Interviewer: The target is a DUF3343 domain-containing protein from an Oscillospiraceae bacterium, with this sequence: MQRYCFTFRSITSAMQAQTLLKQAGIPAALMRTPSELRTHGCGYCLSVGEKSYFASESILMQGEKRYQKSYQRTEHGSWQEVEA

The starting binder is a nanobody, numbered sequentially along its chain: DVQLVESGGGLVQPGGSLRLSCAASESSFSTTPMAWYRQGPGEQRELVAVISDEGNTYYADSVKGRFTISRDNAKNMVYLLMSNLRPEDTAVYYCNRNPSGPWGQGTQVTVSS

The predicted pose of the binder on its target:
């Protein structure tokens, strides 16, 4: 079960980020941001597994941060923003 | 969690080469991406390279073409071969799977003439 997601304002930026992660061998699923997480303009997210989260975060922050926010799914099914 | 020991650093002249090693103590090593990071004097820790559990690689633009990350899952080892070293590569180098910690002591690389 994928337990993290990175949110994006556009499908283009989400697809570009997905391509970077795929090049690094990190599978990431592109989907619509869950409604409880939707903020102004962030309708898309990439979900990744727990073991890949930190590598993904590091890649997507290289140079310019490529995502808006990241979230972790709790054991109770809610989402918490990942603190830096 | 995973105990990580970095080694292989040293003092080298510009244009030189070094091979860093990272020994992991835990068997879950073979199922997770691993990375090298570095932190120069007064700088924030930055990503250098990532290697997936299947061997796919990613490099920061500043080191692409000069550094090579590799792994030996049977030995729980990750390596960083650094070639054509420059003074700006001077840093403490760390390997990790989780940048929130724990971190090892790192290994110092100093590139100076």
């Amino acid at each position: 079960m994928q337990r993290y997601c990175f949110t994006f304002r556009s499908i283009t930026s989400a697809m570009q980020a997905q391509t970077l992660l795929k090049q690094a061998g990190i599978p990431a699923a592109l989907m619509r941001t869950p409604s409880e997480l939707r903020t102004h303009g962030c309708g898309y997210c990439l979900s990744v597994g727990e073991k890949s989260y930190f590598a993904s975060e590091s890649i997507l922050m290289q140079g310019e941060k490529r995502y808006q926010k990241s979230y972790q799914r709790t054991e109770h099914g809610s989402w918490q923003e990942v603190e830096a | 969690d995973v105990q990580l020991v970095e080694s292989g650093g040293g003092l080298v002249q510009p244009g030189g080469s070094l091979r860093l090693s990272c020994a992991a103590s835990e068997s879950s090593f073979s199922t997770t991406p691993m990375a090298w990071y570095r932190q120069g004097p007064g700088e924030q820790r930055e990503l250098v390279a990532v290697i997936s559990d299947e061997g796919n690689t990613y490099y920061a633009d500043s080191v692409k073409g000069r550094f090579t990350i590799s792994r030996d899952n049977a030995k729980n080892m990750v390596y960083l071969l650094m070639s054509n070293l420059r003074p700006e590569d001077t840093a403490v180098y760390y390997c990790n799977r989780n940048p929130s910690g724990p971190w090892g002591q790192g290994t110092q690389v100093t590139v100076s003439s």

Where do they meet?

Designer: On a mostly helical surface of the target. In CDR1, the binder's Thr31 and Thr32 hydrogen-bond to target Lys51, and Pro33 rests on Ala55. Framework residues Tyr37 and Leu47, with Val50 of CDR2, cover target Ser58 and Ile59. Also in CDR2, Asn56 meets target Gly25, and Tyr58 lies against Ala24 and Ile59. CDR3 sets Asn98 and Pro99 against target Phe54. All the structures and changes in binding here are computed, and none is measured.

Interviewer: The first step is Asn56→Ile/Pro99→Val. How does it fare?

Designer: It scores far below the starting design. The binder's Asn56 lay against target Gly25 and Pro99 against Phe54, and the variant has no reliable pose. Valine may loosen a loop that proline stiffened, or branched isoleucine may fit poorly, but the effects can't be separated.

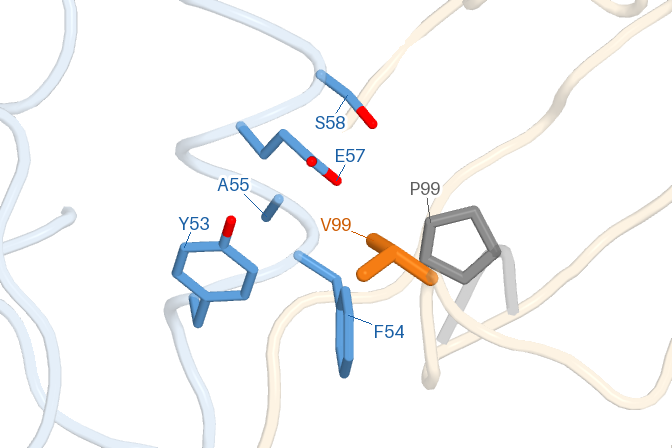
Pro99→Val laid onto the earlier pose near target Phe54, Ala55 and Glu57, with the old side chain gray, the new one orange and target residues blue. These views use one predicted model apiece and draw its polar contacts as dashes; the discussion ignores those that don't recur across predictions.

Interviewer: What about Arg97→Phe/Asn98→Met?

Designer: That also falls far below the start, which remains the running best. In CDR3, Arg97 only grazed target Phe54 while Asn98 leaned on it. Greasier side chains might seem to suit an aromatic ring, yet no dependable complex emerges. Either substitution could be disturbing the loop's shape.

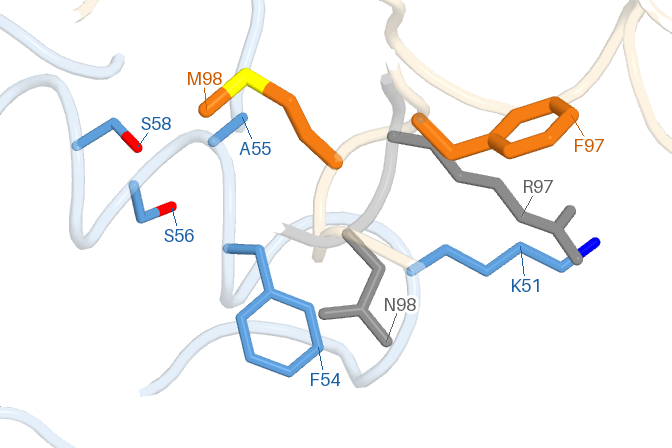
Arg97→Phe/Asn98→Met laid onto the earlier pose near target Lys51, Phe54 and Ala55.

Interviewer: And Asn56→Ser?

Designer: It scores about level with the running best and isn't carried forward. Asparagine rested on target Gly25, whereas serine just brushes Gln23, Ala24 and Gly25. That suggests the asparagine's contact contributes little.

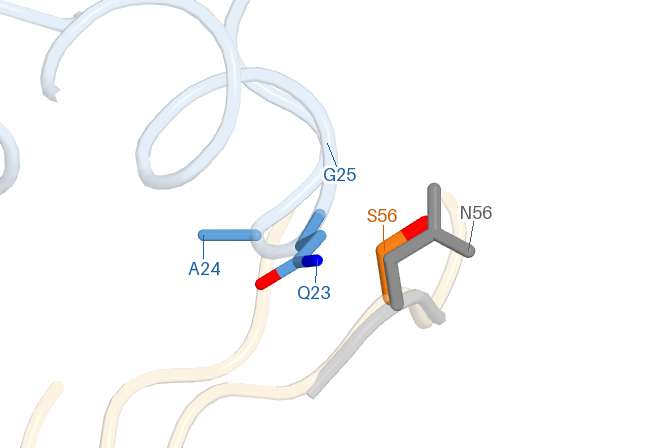
Asn56→Ser beside target Gln23, Ala24 and Gly25.

Interviewer: What does Tyr58→Trp do?

Designer: It drops the design far below the running best. The binder's tyrosine lay across target Ala24 and Ile59, and with tryptophan the pose is uncertain. Being aromatic seems insufficient here, perhaps because the double ring is the wrong shape or lacks the hydroxyl.

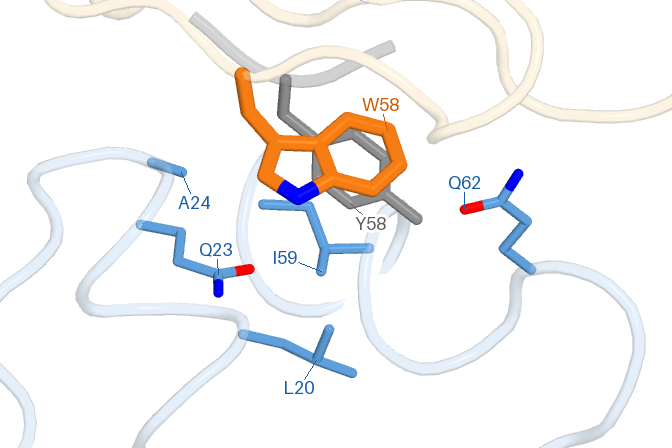
Tyr58→Trp near target Ala24, Ile59 and Gln62.

Interviewer: How does Thr32→Ser compare?

Designer: The two score much the same, so threonine stays. Its hydrogen bond to the backbone of target Lys51 gives way to a glancing contact from serine. That bond appears to be dispensable.

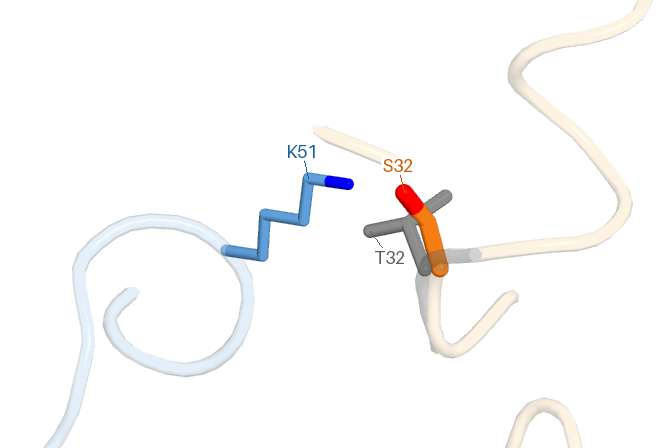
Thr32→Ser beside target Lys51.

Interviewer: Next is Ser52→Ile/Asn56→Tyr.

Designer: This pair scores far below the running best. The binder's Ser52 skimmed target Ala24 and Gly25, next to Asn56, and the variant can't be placed with confidence. Glycine has no side chain, so these CDR2 residues face bare backbone, where I suspect there is little room for added bulk.

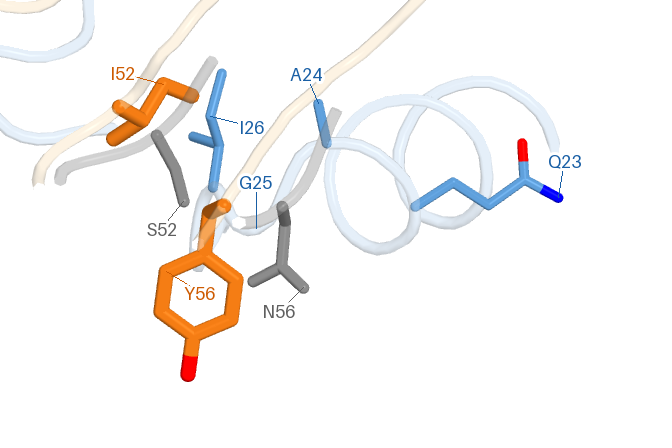
Ser52→Ile/Asn56→Tyr near target Ala24, Gly25 and Ile26.

Interviewer: What happens with Pro33→Leu/Asn98→Thr?

Designer: It comes in below the running best. Pro33 sat on target Ala55 and Asn98 on Phe54, and there is no trustworthy pose to show what replaces those contacts. Leucine is larger and more flexible than proline, and threonine branches close to the backbone, so either could upset the fit.

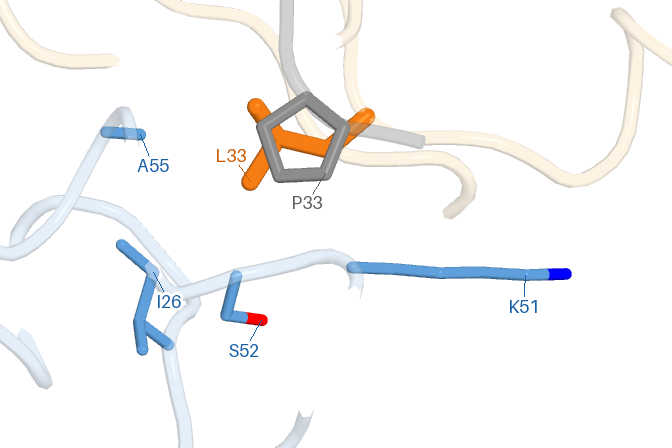
Pro33→Leu near target Ile26, Lys51, Ser52 and Ala55.

Interviewer: And Tyr58→Val?

Designer: Valine scores far below tyrosine and leaves the pose unresolved. It is probably too short to span target Ala24 and Ile59. With both a larger and a smaller replacement losing, the position seems to depend on tyrosine's particular shape or chemistry.

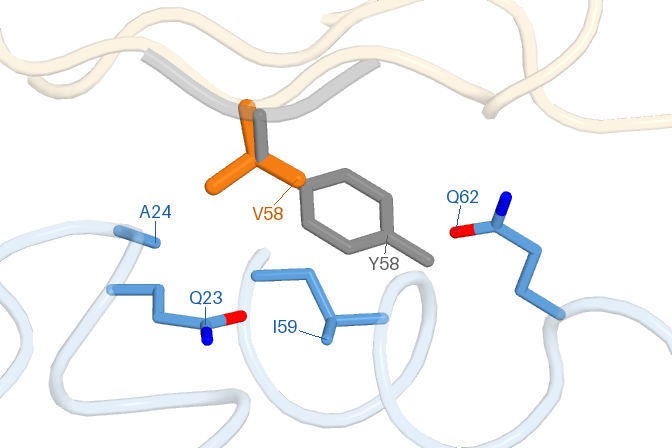
Tyr58→Val near target Ala24, Ile59 and Gln62.

Interviewer: What comes of Ser52→Gln?

Designer: That single substitution lands far below the running best. Serine made only slight contact with target Ala24 and Gly25, yet glutamine yields no convincing complex. Since glutamine is polar too, size is the likelier problem. A residue can contribute little contact and still need to stay small.

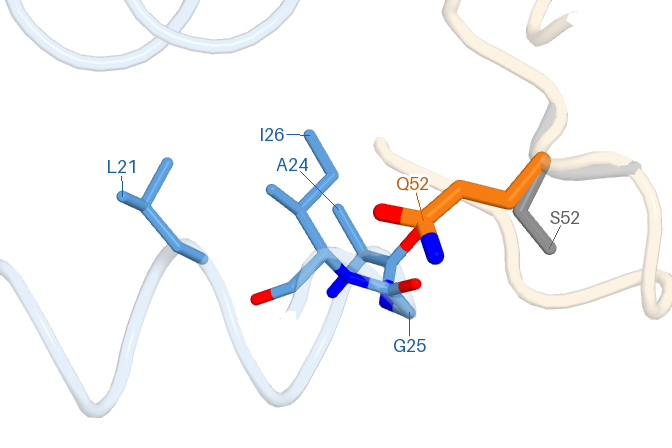
Ser52→Gln laid onto the earlier pose near target Ala24, Gly25 and Ile26.

Interviewer: How about Asn56→Phe/Pro99→Gln?

Designer: It scores below the running best, which is still the start. The binder residues that met target Gly25 and Phe54 both change, and the pose becomes unreliable. As in the first step, a hydrophobic residue at 56 arrives with the loss of Pro99, so neither can be blamed alone.

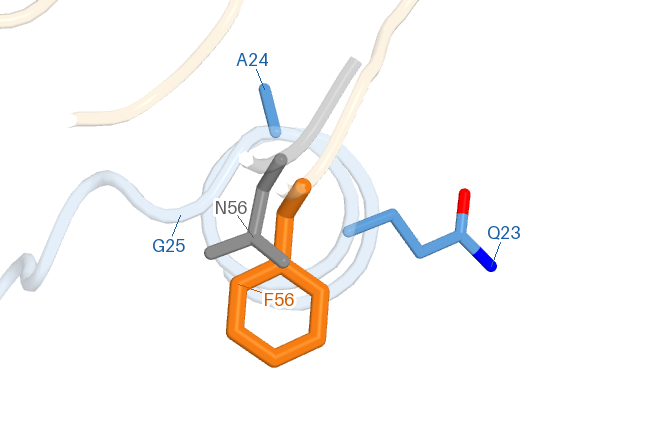
Asn56→Phe beside target Gln23, Ala24 and Gly25.

Interviewer: What about Thr32→Tyr?

Designer: It scores above the start and becomes the running best. The backbone hydrogen bond to target Lys51 goes, and the tyrosine lies against that residue instead. Lysine's long hydrocarbon stem suits an aromatic ring, which may explain why tyrosine helps where serine made no difference. In CDR2, the binder's Ser52 also settles onto target Gly25, and Asn56 gains contact with Ala24.

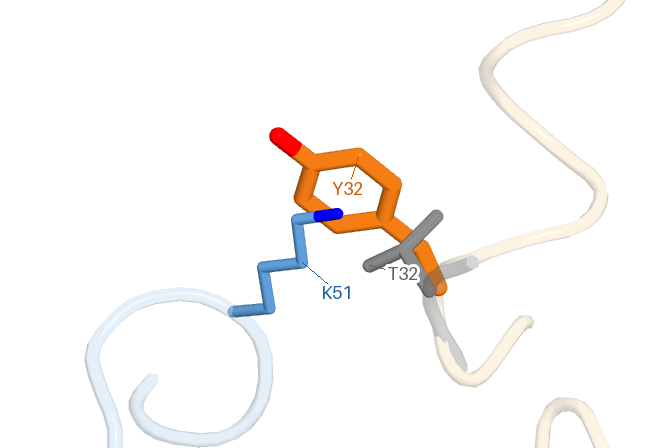
Thr32→Tyr beside target Lys51.

Interviewer: On that design, what does Glu54→Lys/Asn56→Gly do?

Designer: The pair scores above it, and both substitutions carry forward. Binder position 54 has no steady target contact as either glutamate or lysine. Glycine at 56 only brushes target Ala24 and Gly25, where asparagine pressed on them, and Pro33 gains contact with target Ser52. The contacts don't clearly explain the gain. The charge reversal or a more pliable CDR2 could be responsible, and neither is tested alone.

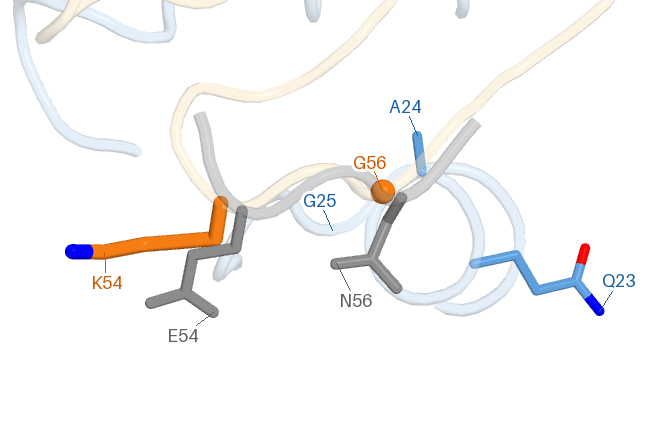
Glu54→Lys/Asn56→Gly with target Gln23, Ala24 and Gly25.

Interviewer: Then comes Pro33→Tyr.

Designer: It scores far below the running best. Proline rested on target Ser52 and Ala55. Tyrosine keeps both contacts, adds Gly25 and Ile26, and hydrogen-bonds to the Gly25 backbone, while the binder's Tyr58 picks up Ala24. So the contacts don't account for the loss. Proline's compact, rigid ring may matter more than extra contact, which would also fit the earlier leucine variant.

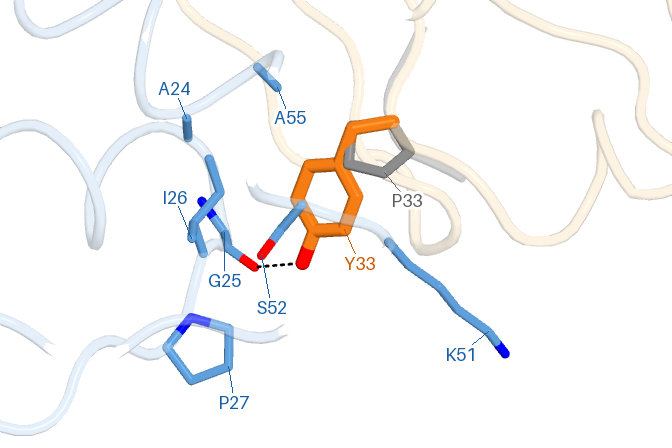
Pro33→Tyr among target Gly25, Ile26, Ser52 and Ala55.

Interviewer: And Tyr32→Pro/Gly56→Met?

Designer: Those put the design far below the running best, with no credible pose. Proline removes the ring that lay on target Lys51 and constrains the CDR1 backbone, while methionine brings bulk back beside Ala24 and Gly25. Both are plausible causes.

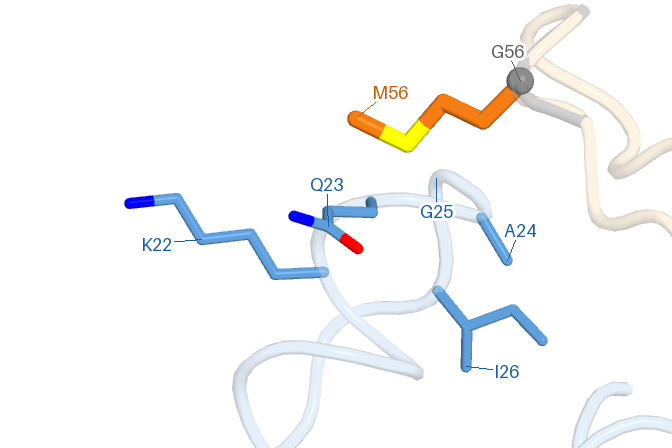
Gly56→Met laid onto the earlier pose near target Gln23, Ala24 and Gly25.

Interviewer: What is the outcome of Ser100→Arg?

Designer: Arginine scores above serine, giving a new running best. Serine at this CDR3 position hardly reached target Phe54. Arginine lies along that ring, forms a salt bridge with Glu57 and hydrogen-bonds to the backbone of Glu83. Its long stem and charged tip seem well matched to an aromatic patch with an acidic neighbour. Elsewhere, the binder's Leu47 now meets target Gln62, and Tyr58 hydrogen-bonds to it.

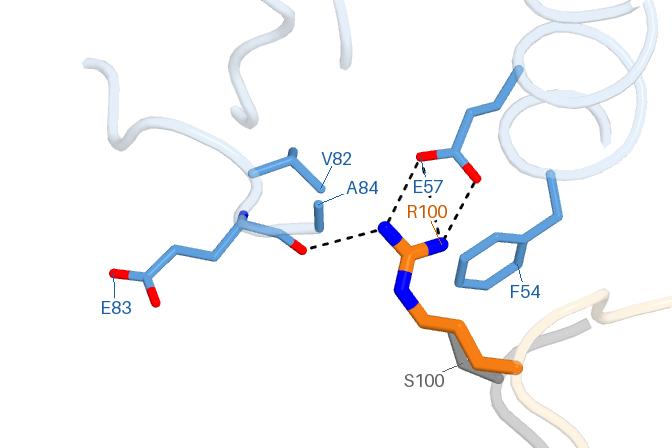
Ser100→Arg with target Phe54, Glu57 and Glu83.

Interviewer: How does Asn98→Ser fare?

Designer: It scores roughly even with the running best, so asparagine is retained. Both side chains rest on target Phe54, suggesting that either small polar residue can do this job.

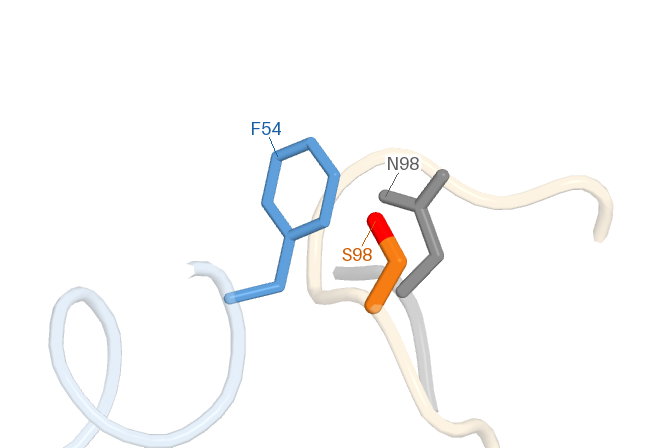
Asn98→Ser beside target Phe54.

Interviewer: And Arg100→Ile?

Designer: That scores below the running best. Isoleucine still touches target Phe54, but the salt bridge to Glu57 and the bond to the Glu83 backbone disappear, as does the hydrogen bond from the binder's Tyr58 to Gln62. Since arginine beats both serine and isoleucine, its advantage probably lies in its reach and charged tip.

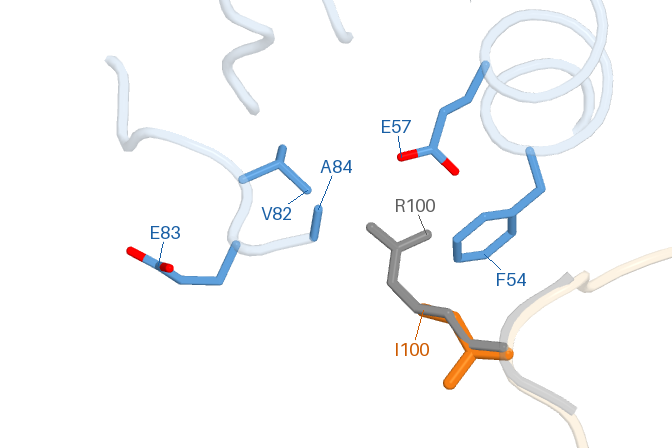
Arg100→Ile with target Phe54, Glu57 and Glu83.

Interviewer: Which design comes out best overall?

Designer: The one carrying Thr32→Tyr/Glu54→Lys/Asn56→Gly/Ser100→Arg. It scores far above the start, and its interface is predicted with confidence. Its sequence is: DVQLVESGGGLVQPGGSLRLSCAASESSFSTYPMAWYRQGPGEQRELVAVISDKGGTYYADSVKGRFTISRDNAKNMVYLLMSNLRPEDTAVYYCNRNPRGPWGQGTQVTVSS

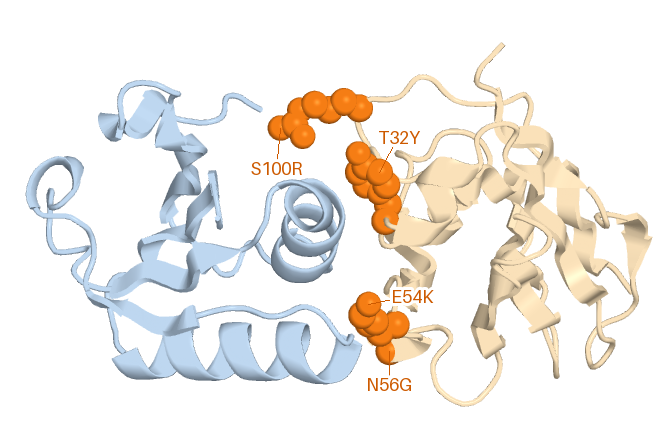
The final complex, with the target pale blue, the binder pale orange and the side chains that differ from the start as orange spheres.

Interviewer: So what does this target want from a binder?

Designer: The predictions favor an aromatic ring at binder position 32 against target Lys51, alongside the hydrogen bond from Thr31, and a compact proline at 33 over target Ser52 and Ala55. They favor tyrosine at 58, lying on target Ile59 and hydrogen-bonding to Gln62. Around target Phe54, they favor a small polar residue at 98 and arginine at 100, reaching Glu57 and the Glu83 backbone. Pro99 looks worth keeping, though it is only ever replaced in pairs.

The binder's Tyr37, Leu47, Val50 and Ala60 complete the modelled interface along target Ser58, Ile59 and Gln62, but are never varied. Lysine at binder position 54 is favored only in combination with Gly56.

Opposite target Ala24 and Gly25, the predictions favor small side chains: serine at 52, and glycine, serine or asparagine at 56. They argue against enlarging 52, and every variant with a large hydrophobic residue at 56 scores lower, although each carries a second substitution. They also argue against replacing Tyr58, trading Arg100 for a purely hydrophobic side chain, or putting bulk at 33, even when it adds contacts.